# Editing a nanobody against the molybdopterin synthase sulfur carrier subunit

The target was the sulfur carrier subunit of molybdopterin synthase from Laurasiatheria, a small protein that supplies sulfur for making the molybdenum cofactor.

Target sequence: MVPRCQVEVLYFAKSAEIAGIRSETISVPQEIKALQLWNEIETRHPGLADVRNQVIFAVRQEYVELGDQLLLLQSGDEIAIIPPISGG

Starting nanobody, 118 residues: QVQLVESGGGLVQPGGSLRLSCVDSRSIPRIDYDNWYRQAPGKERELVAALILGTIEQYADSVKGRFTISRDNAKNTVYLQMRDLKPEDTAVYYCNLEDARSDEPGPWGQGTQVTVSS

Structure prediction before any mutation:
């Protein structure tokens, strides 16, 4: 059995608009690749696919590239989905 | 209840520098992002800089490389350091501080005028 933990996903600005909520708690494996974690979040909110290549993905307030980076999570960790600022 | 006070604006020549300050006298239990917006006459308010989760800096393309956002938690103050100012930076600058878990929009202050003119 793969250990799981409860993490809080925070949606900022446009990503909150897409998700329809500003935060939620989800159950995820404690050990998970960054891209796999994103895919679990995107499955819950398919509209996030529109901003996937634009957002900053942060774990415990540190930037994480979406890819094969292996994350070691703990219950209570925060995952932030932060869209970029559009220039004017 | 509006308890944000922006300051540090003024009249400056092109190429000059200013540092804006935003002091929040409210005790917000958690601030997930600090924002600086600006509004020029006849234009809509635009986001120019954000400090997210206290560590991640984002900037509008028009100010990238010239503006720096920072926060001094001891003073509960957010700064916008502006360098190499241009006439198109002329606007009223506003800060806005938000907690991502709150349903309430963050408060707006009065703003501070920045005028870049030779």
């Amino acid at each position: 059995m793969v250990p799981r933990c409860q993490v809080e996903v925070l949606y900022f600005a446009k990503s909150a608009e897409i998700a329809g909520i500003r935060s939620e708690t989800i159950s995820v494996p404690q050990e998970i690749k960054a891209l796999q974690l994103w895919n679990e979040i995107e499955t819950r909110h398919p509209g996030l696919a529109d901003v996937r290549n634009q957002v900053i993905f942060a774990v415990r307030q540190e930037y994480v590239e979406l890819g094969d980076q292996l994350l070691l999570l703990q219950s209570g960790d925060e995952i932030a989905i932060i869209p970029p600022i559009s220039g004017g | 209840q509006v308890q944000l006070v922006e300051s540090g604006g003024g009249l400056v020549q092109p190429g000059g520098s200013l540092r804006l300050s935003c002091v929040d006298s409210r005790s917000i239990p958690r601030i997930d992002y600090d924002n600086w917006y600006r509004q020029a006459p006849g234009k809509e308010r635009e986001l120019v800089a954000a400090l997210i989760l206290g560590t991640i800096e984002q900037y509008a393309d028009s100010v990238k490389g010239r503006f720096t956002i920072s926060r001094d938690n001891a003073k509960n103050t957010v700064y916008l350091q502006m360098r190499d100012l241009k006439p198109e930076d002329t606007a009223v600058y506003y800060c806005n501080l938000e907690d991502a878990r709150s349903d309430e929009p963050g408060p707006w202050g009065q703003g501070t005028q920045v005028t870049v003119s030779s």

The site lay across several target strands and their adjoining loops. It included nonpolar residues such as Leu10, Phe12, Ile82 and Ile85, alongside polar and charged ones such as Arg22, Gln61 and Glu78. Numbering is sequential along each chain and follows no antibody scheme.

All structures and outcomes here were computed rather than measured, so read each binding effect as a prediction. Every trial was built from and compared with the best design up to that point, called the current lead.

## Trial 1: R101K + S102N

When R101K + S102N was introduced into the binder, predicted binding stayed about the same. These edits in CDR3, the third antigen-binding loop, preserved a positive charge and a polar side chain. Neither the starting design nor the variant could be placed reliably on the target, and the starting design remained the current lead.

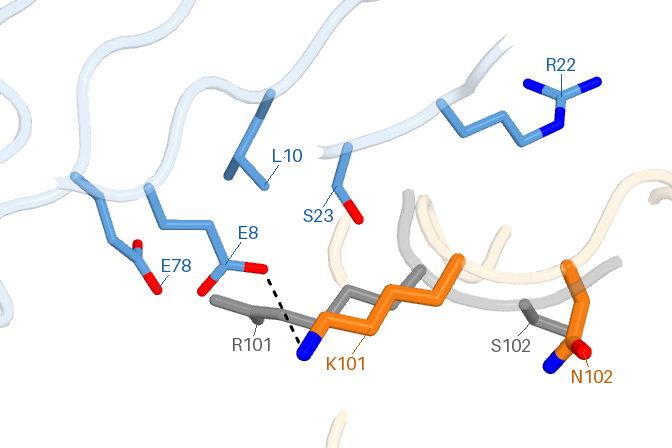
R101K + S102N, with old side chains in gray, new ones in orange, and target Glu8, Leu10, Arg22, Ser23 and Glu78 in blue. Only one of the repeated predictions is pictured each time, with dashes for its possible hydrogen bonds; only those that persist from model to model count as bonds in the text.

## Trial 2: S102A

The predicted effect of S102A on binding was neutral. Removing the hydroxyl from this CDR3 serine left the binding mode unresolved, so there were no dependable contacts to compare. The edit was dropped.

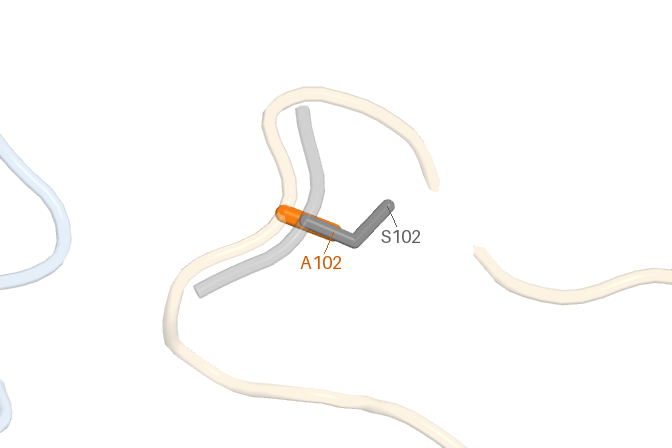
S102A, with no target residue near enough to be drawn.

## Trial 3: D99E

The D99E variant was predicted to be neither a stronger nor a weaker binder than the current lead. Glutamate extended a negative charge in CDR3 by one methylene group, but the nanobody's placement stayed uncertain. Binder Asp99 was retained.

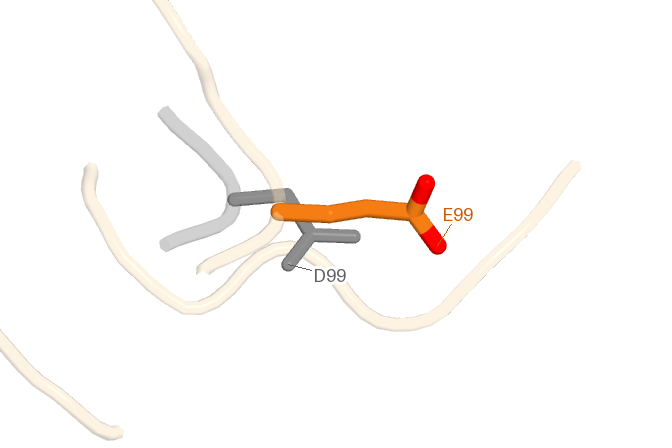
D99E, shown alone because no target residue lies close by.

## Trial 4: D34A + G54K + A100P

Computationally, the binder carrying D34A + G54K + A100P bound comparably to the current lead. The edits removed a negative charge from CDR1, added a positive one to CDR2 and restricted the backbone of CDR3. Even these broader changes produced no well-defined complex, and none was kept.

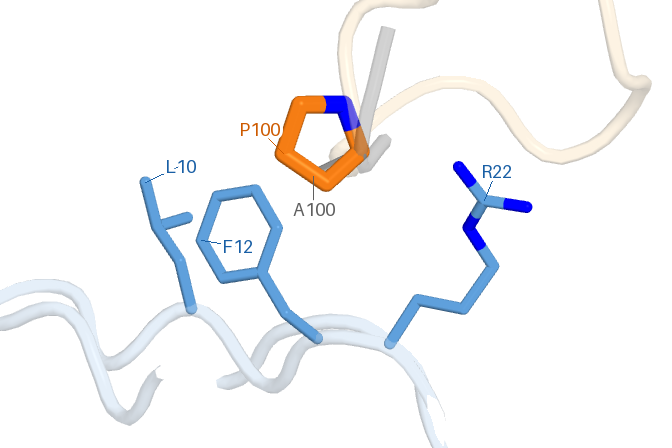
A100P beside target Leu10, Phe12 and Arg22.

## Trial 5: I52V + I56F

The binder bearing I52V + I56F was predicted to engage the target more tightly than the current lead did. With these CDR2 edits, a previously uncertain placement became well defined. Binder Val52 rested against target Phe12 and Ile82, while binder Phe56 lay against target Ile56, Ala58, Gln61, Glu62, Tyr63 and Ile82.

A phenyl ring offers a broader, flatter surface than isoleucine, which plausibly suited this patch of strand and loop. This trial alone could not divide the credit between the edits. Both were carried forward.

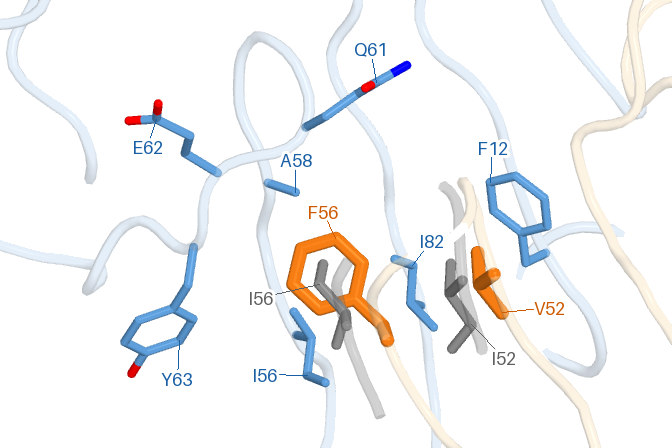
I52V + I56F among target Phe12, Ile56, Ala58, Gln61, Glu62, Tyr63 and Ile82.

## Trial 6: Q58Y + R101Y

When Q58Y + R101Y was introduced, predicted binding weakened sharply. In the current lead, binder Gln58 in CDR2 touched target Ile82 and Ile85, and binder Arg101 in CDR3 formed a salt bridge with target Glu78. The variant had no dependable placement.

Tyrosine cannot supply arginine's charge, and its rigid ring may have fitted poorly where glutamine had been. Either edit could have been responsible, and both were discarded.

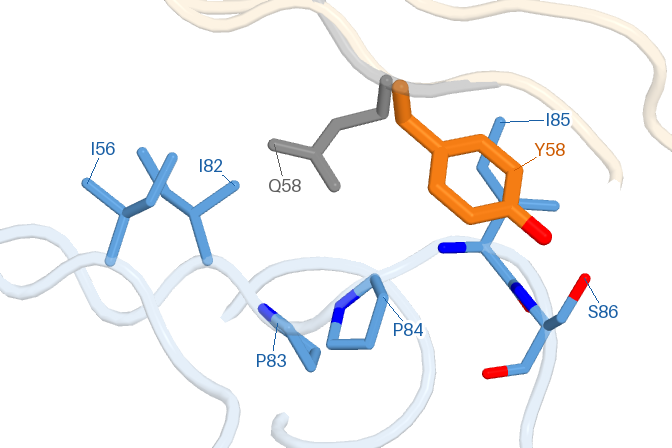
Q58Y laid onto the earlier design's pose, with target Ile56, Ile82, Pro83, Pro84, Ile85 and Ser86.

## Trial 7: F56Y + S102V

The predicted effect of F56Y + S102V on binding was negative. Binder Phe56 had covered the patch around target Ala58, and binder Ser102 had been linked to target Arg22 by a backbone hydrogen bond. After the edits, the binding mode was uncertain.

The tyrosine hydroxyl may have been costly to bury, or the branched valine may have disturbed the CDR3 backbone. Neither edit was kept.

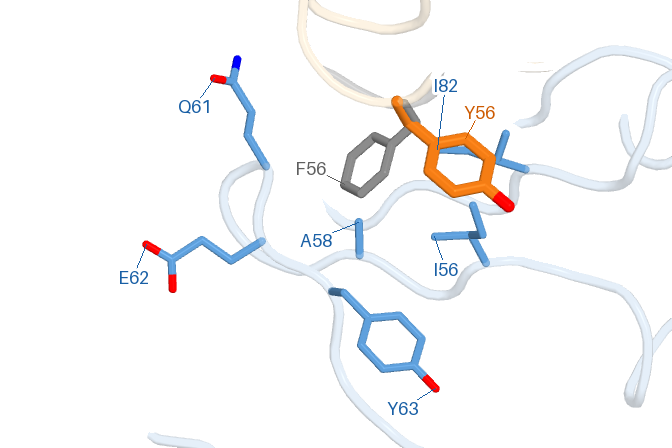
F56Y laid onto the earlier design's pose, with target Ile56, Ala58, Gln61, Glu62, Tyr63 and Ile82.

## Trial 8: F56I

Built from the current lead, the F56I variant was predicted to be the weaker binder. It restored the original isoleucine while keeping binder Val52, and the well-defined complex disappeared. This isolated the contribution of binder Phe56: Val52 was insufficient without it. The ring's spread from target Ile56 and Ile82 to the loop around target Gln61 probably helped anchor the nanobody, and it stayed in place.

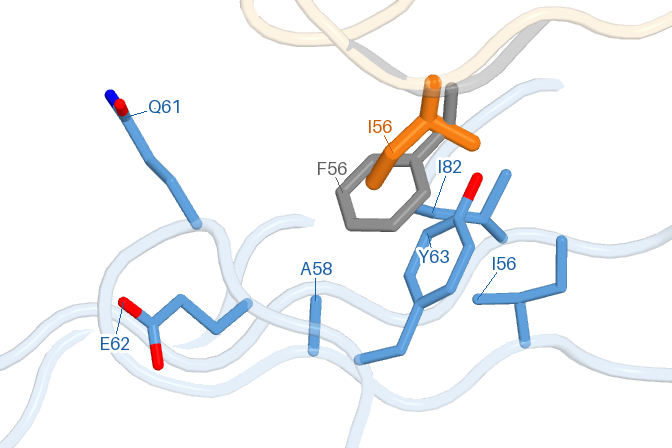
F56I beside target Ile56, Ala58, Gln61, Glu62, Tyr63 and Ile82.

## Trial 9: F56Y + Y59N

Computationally, the binder carrying F56Y + Y59N bound unfavorably compared with the current lead. Within CDR2, Phe56 had been extensively engaged, whereas Tyr59 only grazed target Ile85. The variant could not be positioned reliably and was dropped.

Both variants with tyrosine at binder position 56 had now lost ground. That suggested the hydroxyl was unwelcome, although each carried another edit as well.

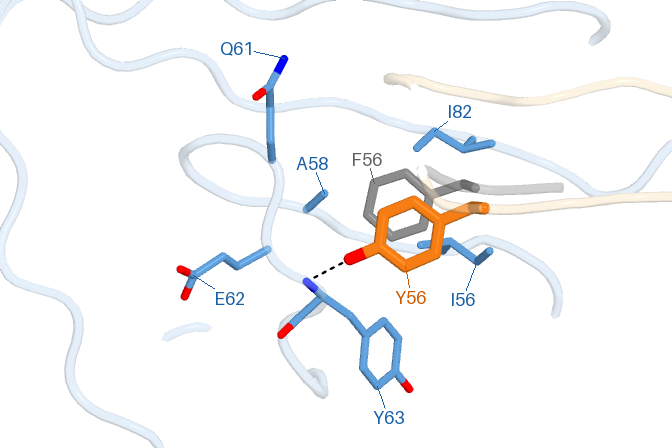
F56Y with target Ile56, Ala58, Gln61, Glu62, Tyr63 and Ile82.

## Trial 10: D32M + L53N

The binder bearing D32M + L53N was predicted to engage the target less tightly than the current lead did. Binder Asp32 in CDR1 and Leu53 in CDR2 had both leaned on target Phe12, with Leu53 also reaching target Gln61. No clear binding mode survived the edits.

Polar asparagine may have been a poorer neighbor for the aromatic ring, or the longer methionine may have crowded it. The current lead was unchanged.

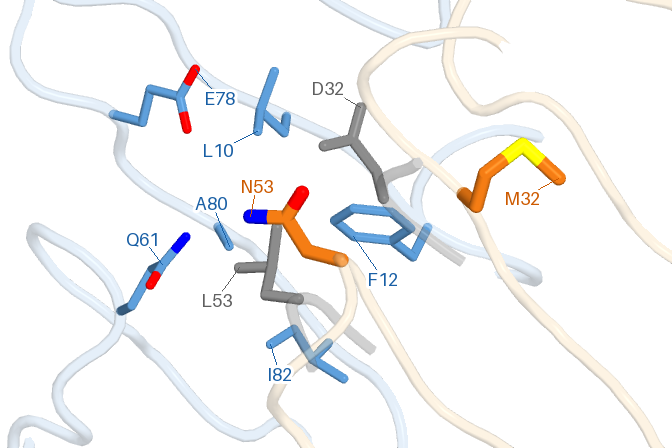
D32M + L53N with target Leu10, Phe12, Gln61, Glu78, Ala80 and Ile82.

## Trial 11: A100Q

When A100Q was introduced, predicted binding improved greatly. Binder Ala100 in CDR3 had touched target Phe12 and made a backbone hydrogen bond to target Arg22. Gln100 kept the Phe12 contact and formed a hydrogen bond to the backbone of target Tyr11.

Glutamine's methylene groups can lie against a ring while its amide reaches a main-chain partner, something alanine's methyl cannot do. That combination probably explained the gain from this single edit. The variant became the current lead.

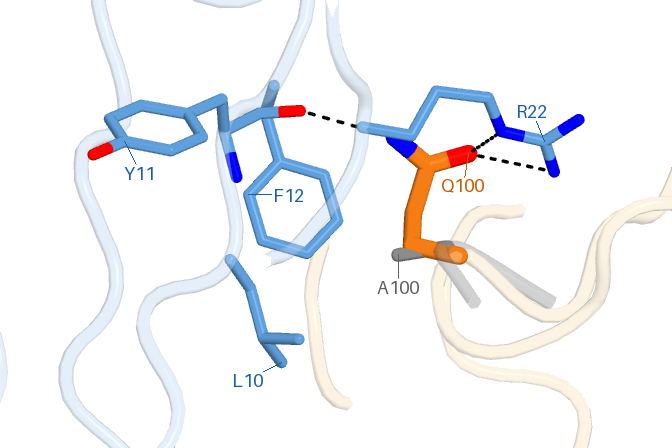
A100Q beside target Leu10, Tyr11, Phe12 and Arg22.

## Trial 12: D32S + F56I

The predicted effect of D32S + F56I on binding was strongly negative. Binder Ser32 only brushed target Phe12, against which Asp32 had packed. Binder Ile56 touched target Tyr63 and Ile82 but lost the ring's contacts with target Ile56, Ala58, Gln61 and Glu62.

Both smaller side chains apparently left the target less well covered, in keeping with the earlier result for F56I alone. The pair was rejected.

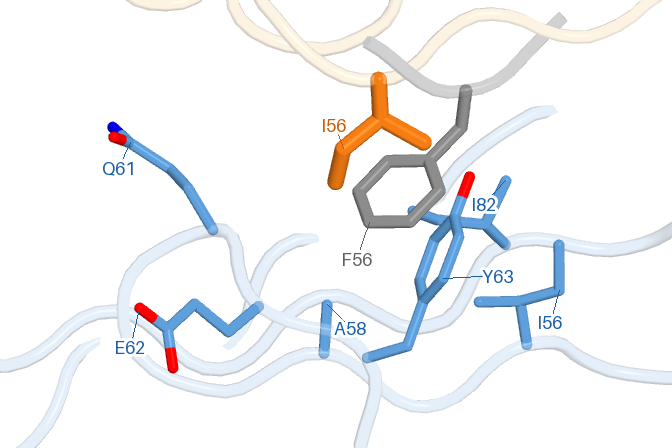
F56I among target Ile56, Ala58, Gln61, Glu62, Tyr63 and Ile82.

## Trial 13: A50S

The A50S variant was predicted to be a much weaker binder than the current lead. At this CDR2 position, alanine and serine alike made only glancing contact with target Ile85. The contacts did not explain so large a loss, and binder Ala50 was retained.

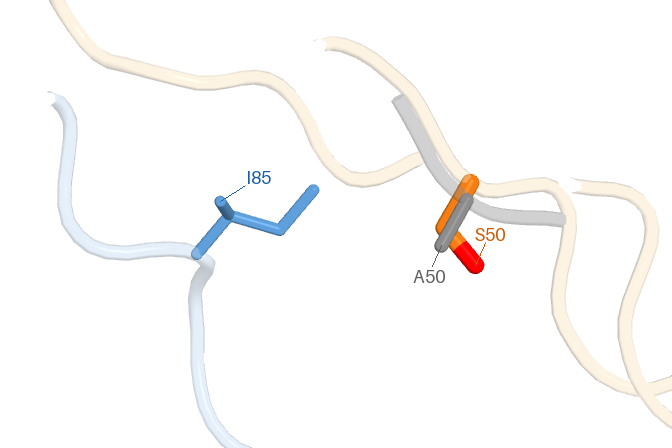
A50S next to target Ile85.

## Trial 14: D32K + A50S + D99S

Computationally, the binder carrying D32K + A50S + D99S bound far less favorably than the current lead. Binder Lys32 made a salt bridge with target Glu78 in place of Asp32's packing on target Phe12, and binder Ser50 still skimmed target Ile85. Binder Ser99 had no lasting contact, whereas Asp99 had made a backbone hydrogen bond to target Arg22.

Unedited residues changed too. Binder Gln100 lost its hold on target Tyr11 and Phe12, and binder Arg101 no longer packed against target Glu8. The new salt bridge apparently could not offset a loosened CDR3, though A50S had been very costly by itself. All three edits were dropped.

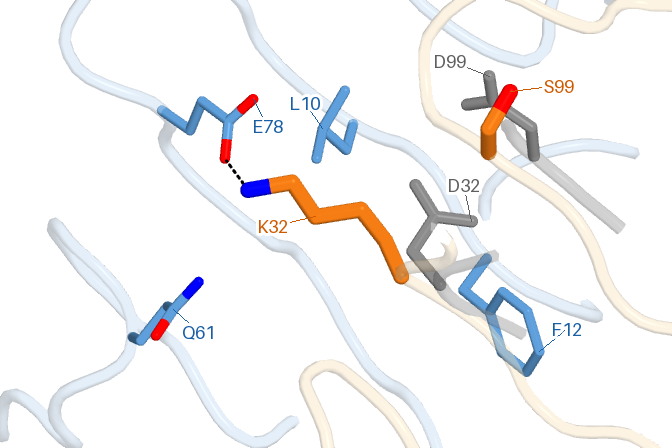
D32K + D99S with target Leu10, Phe12, Gln61 and Glu78.

## Trial 15: F56L + Y59N

The binder bearing F56L + Y59N was predicted to engage the target far less tightly than the current lead did. Binder Leu56 reached the loop residues Gln61 and Tyr63 of the target, but gave up target Ile56, Ala58, Glu62 and Ile82. Binder position 59 kept its marginal contact with target Ile85.

The lost packing suggested that hydrophobicity alone could not replace the ring's shape, although Y59N may have contributed. Neither edit advanced.

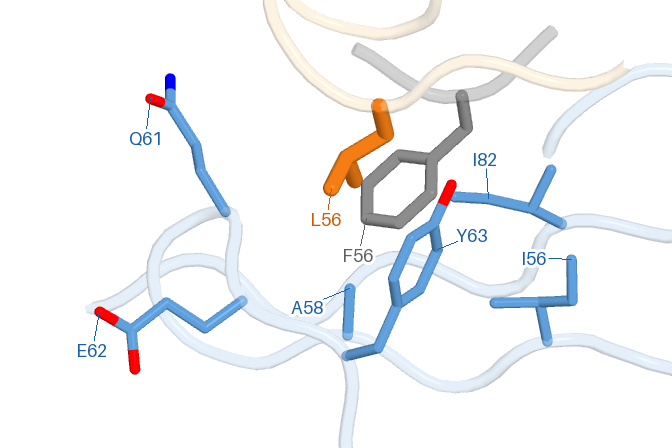
F56L beside target Ile56, Ala58, Gln61, Glu62, Tyr63 and Ile82.

## Trial 16: D34A + L53V + D99Y

When D34A + L53V + D99Y was introduced, predicted binding improved. Binder position 34 had no persistent target contact before or after, and binder Val53 preserved leucine's packing on target Phe12 and Gln61. Binder Tyr99 only grazed target Arg22, giving up Asp99's backbone hydrogen bond.

The added contact appeared elsewhere, between binder Gln100 and target Leu10. The edits may have let the loops settle differently, but their own contacts did not explain the gain, and none could be credited alone. All three entered the current lead.

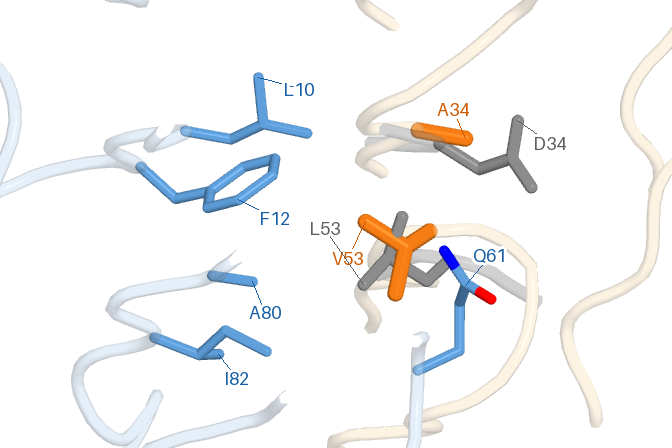
D34A + L53V with target Leu10, Phe12, Gln61, Ala80 and Ile82.

## Trial 17: P29D + A50S + G54K

The predicted effect of P29D + A50S + G54K on binding was neutral. Binder positions 29 in CDR1 and 54 in CDR2 had no sustained target contact in either design, and position 50 still brushed target Ile85. Binder Thr55 gained a hydrogen bond to the backbone of target Gln61. Meanwhile, binder Arg30 lost its salt bridge with target Glu78, and binder Gln100 lost its packing on target Leu10 and its backbone hydrogen bond to target Ser23.

These shifts may have balanced out, and the cost of A50S appeared to depend on the surrounding sequence. The edits were not kept.

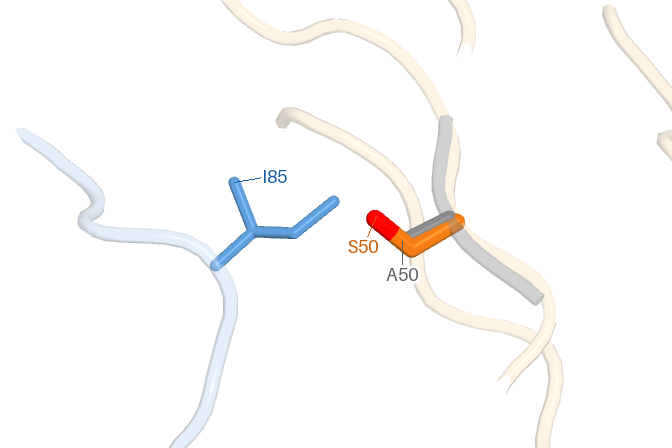
A50S beside target Ile85.

## The final design

The best design overall came from trial 16 and carried D34A + I52V + L53V + I56F + D99Y + A100Q. It was predicted to bind far better than the starting nanobody, through a confidently modeled interface.

Final sequence: QVQLVESGGGLVQPGGSLRLSCVDSRSIPRIDYANWYRQAPGKERELVAALVVGTFEQYADSVKGRFTISRDNAKNTVYLQMRDLKPEDTAVYYCNLEYQRSDEPGPWGQGTQVTVSS

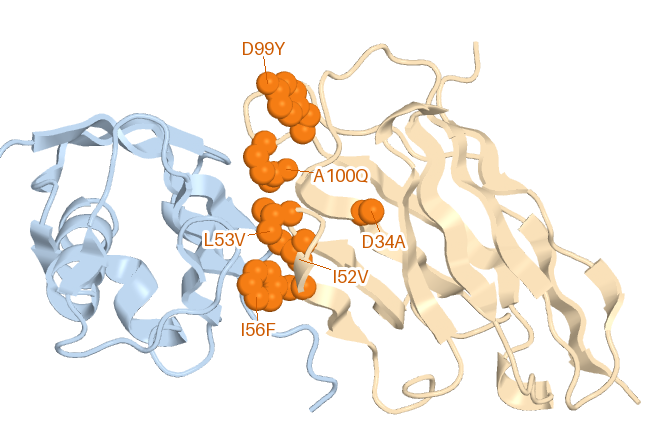
The whole final complex, with the target in pale blue, the binder in pale orange and side chains that differ from the start as orange spheres.

## What this target wants from a binder

The predictions most clearly favored phenylalanine at binder position 56, spanning the patch around target Ala58, Tyr63 and Ile82, and glutamine at position 100, bonding to the backbone of target Tyr11. The favored design also surrounded target Phe12 with binder Asp32, Tyr33, Gln100 and the compact, nonpolar Val52 and Val53.

Complementary charges accompanied this packing, although their individual value was not isolated: binder Arg30 and Arg101 paired with target Glu78, and binder Glu98 with target Arg22. Binder Ser102 and Glu104 added backbone hydrogen bonds to that arginine. Binder Gln58 bonded to the backbone of target Pro83 and, with framework Leu47, covered target Ile85.

The predictions argued against isoleucine at binder position 56 and, less directly, leucine or tyrosine. They also disfavored the variants that replaced binder Asp32, put asparagine at position 53, or put tyrosines at 58 and 101, while serine at position 50 was risky. Overall, they favored preserving the packing around target Phe12 and Ile82 and adding polar contacts that left it intact.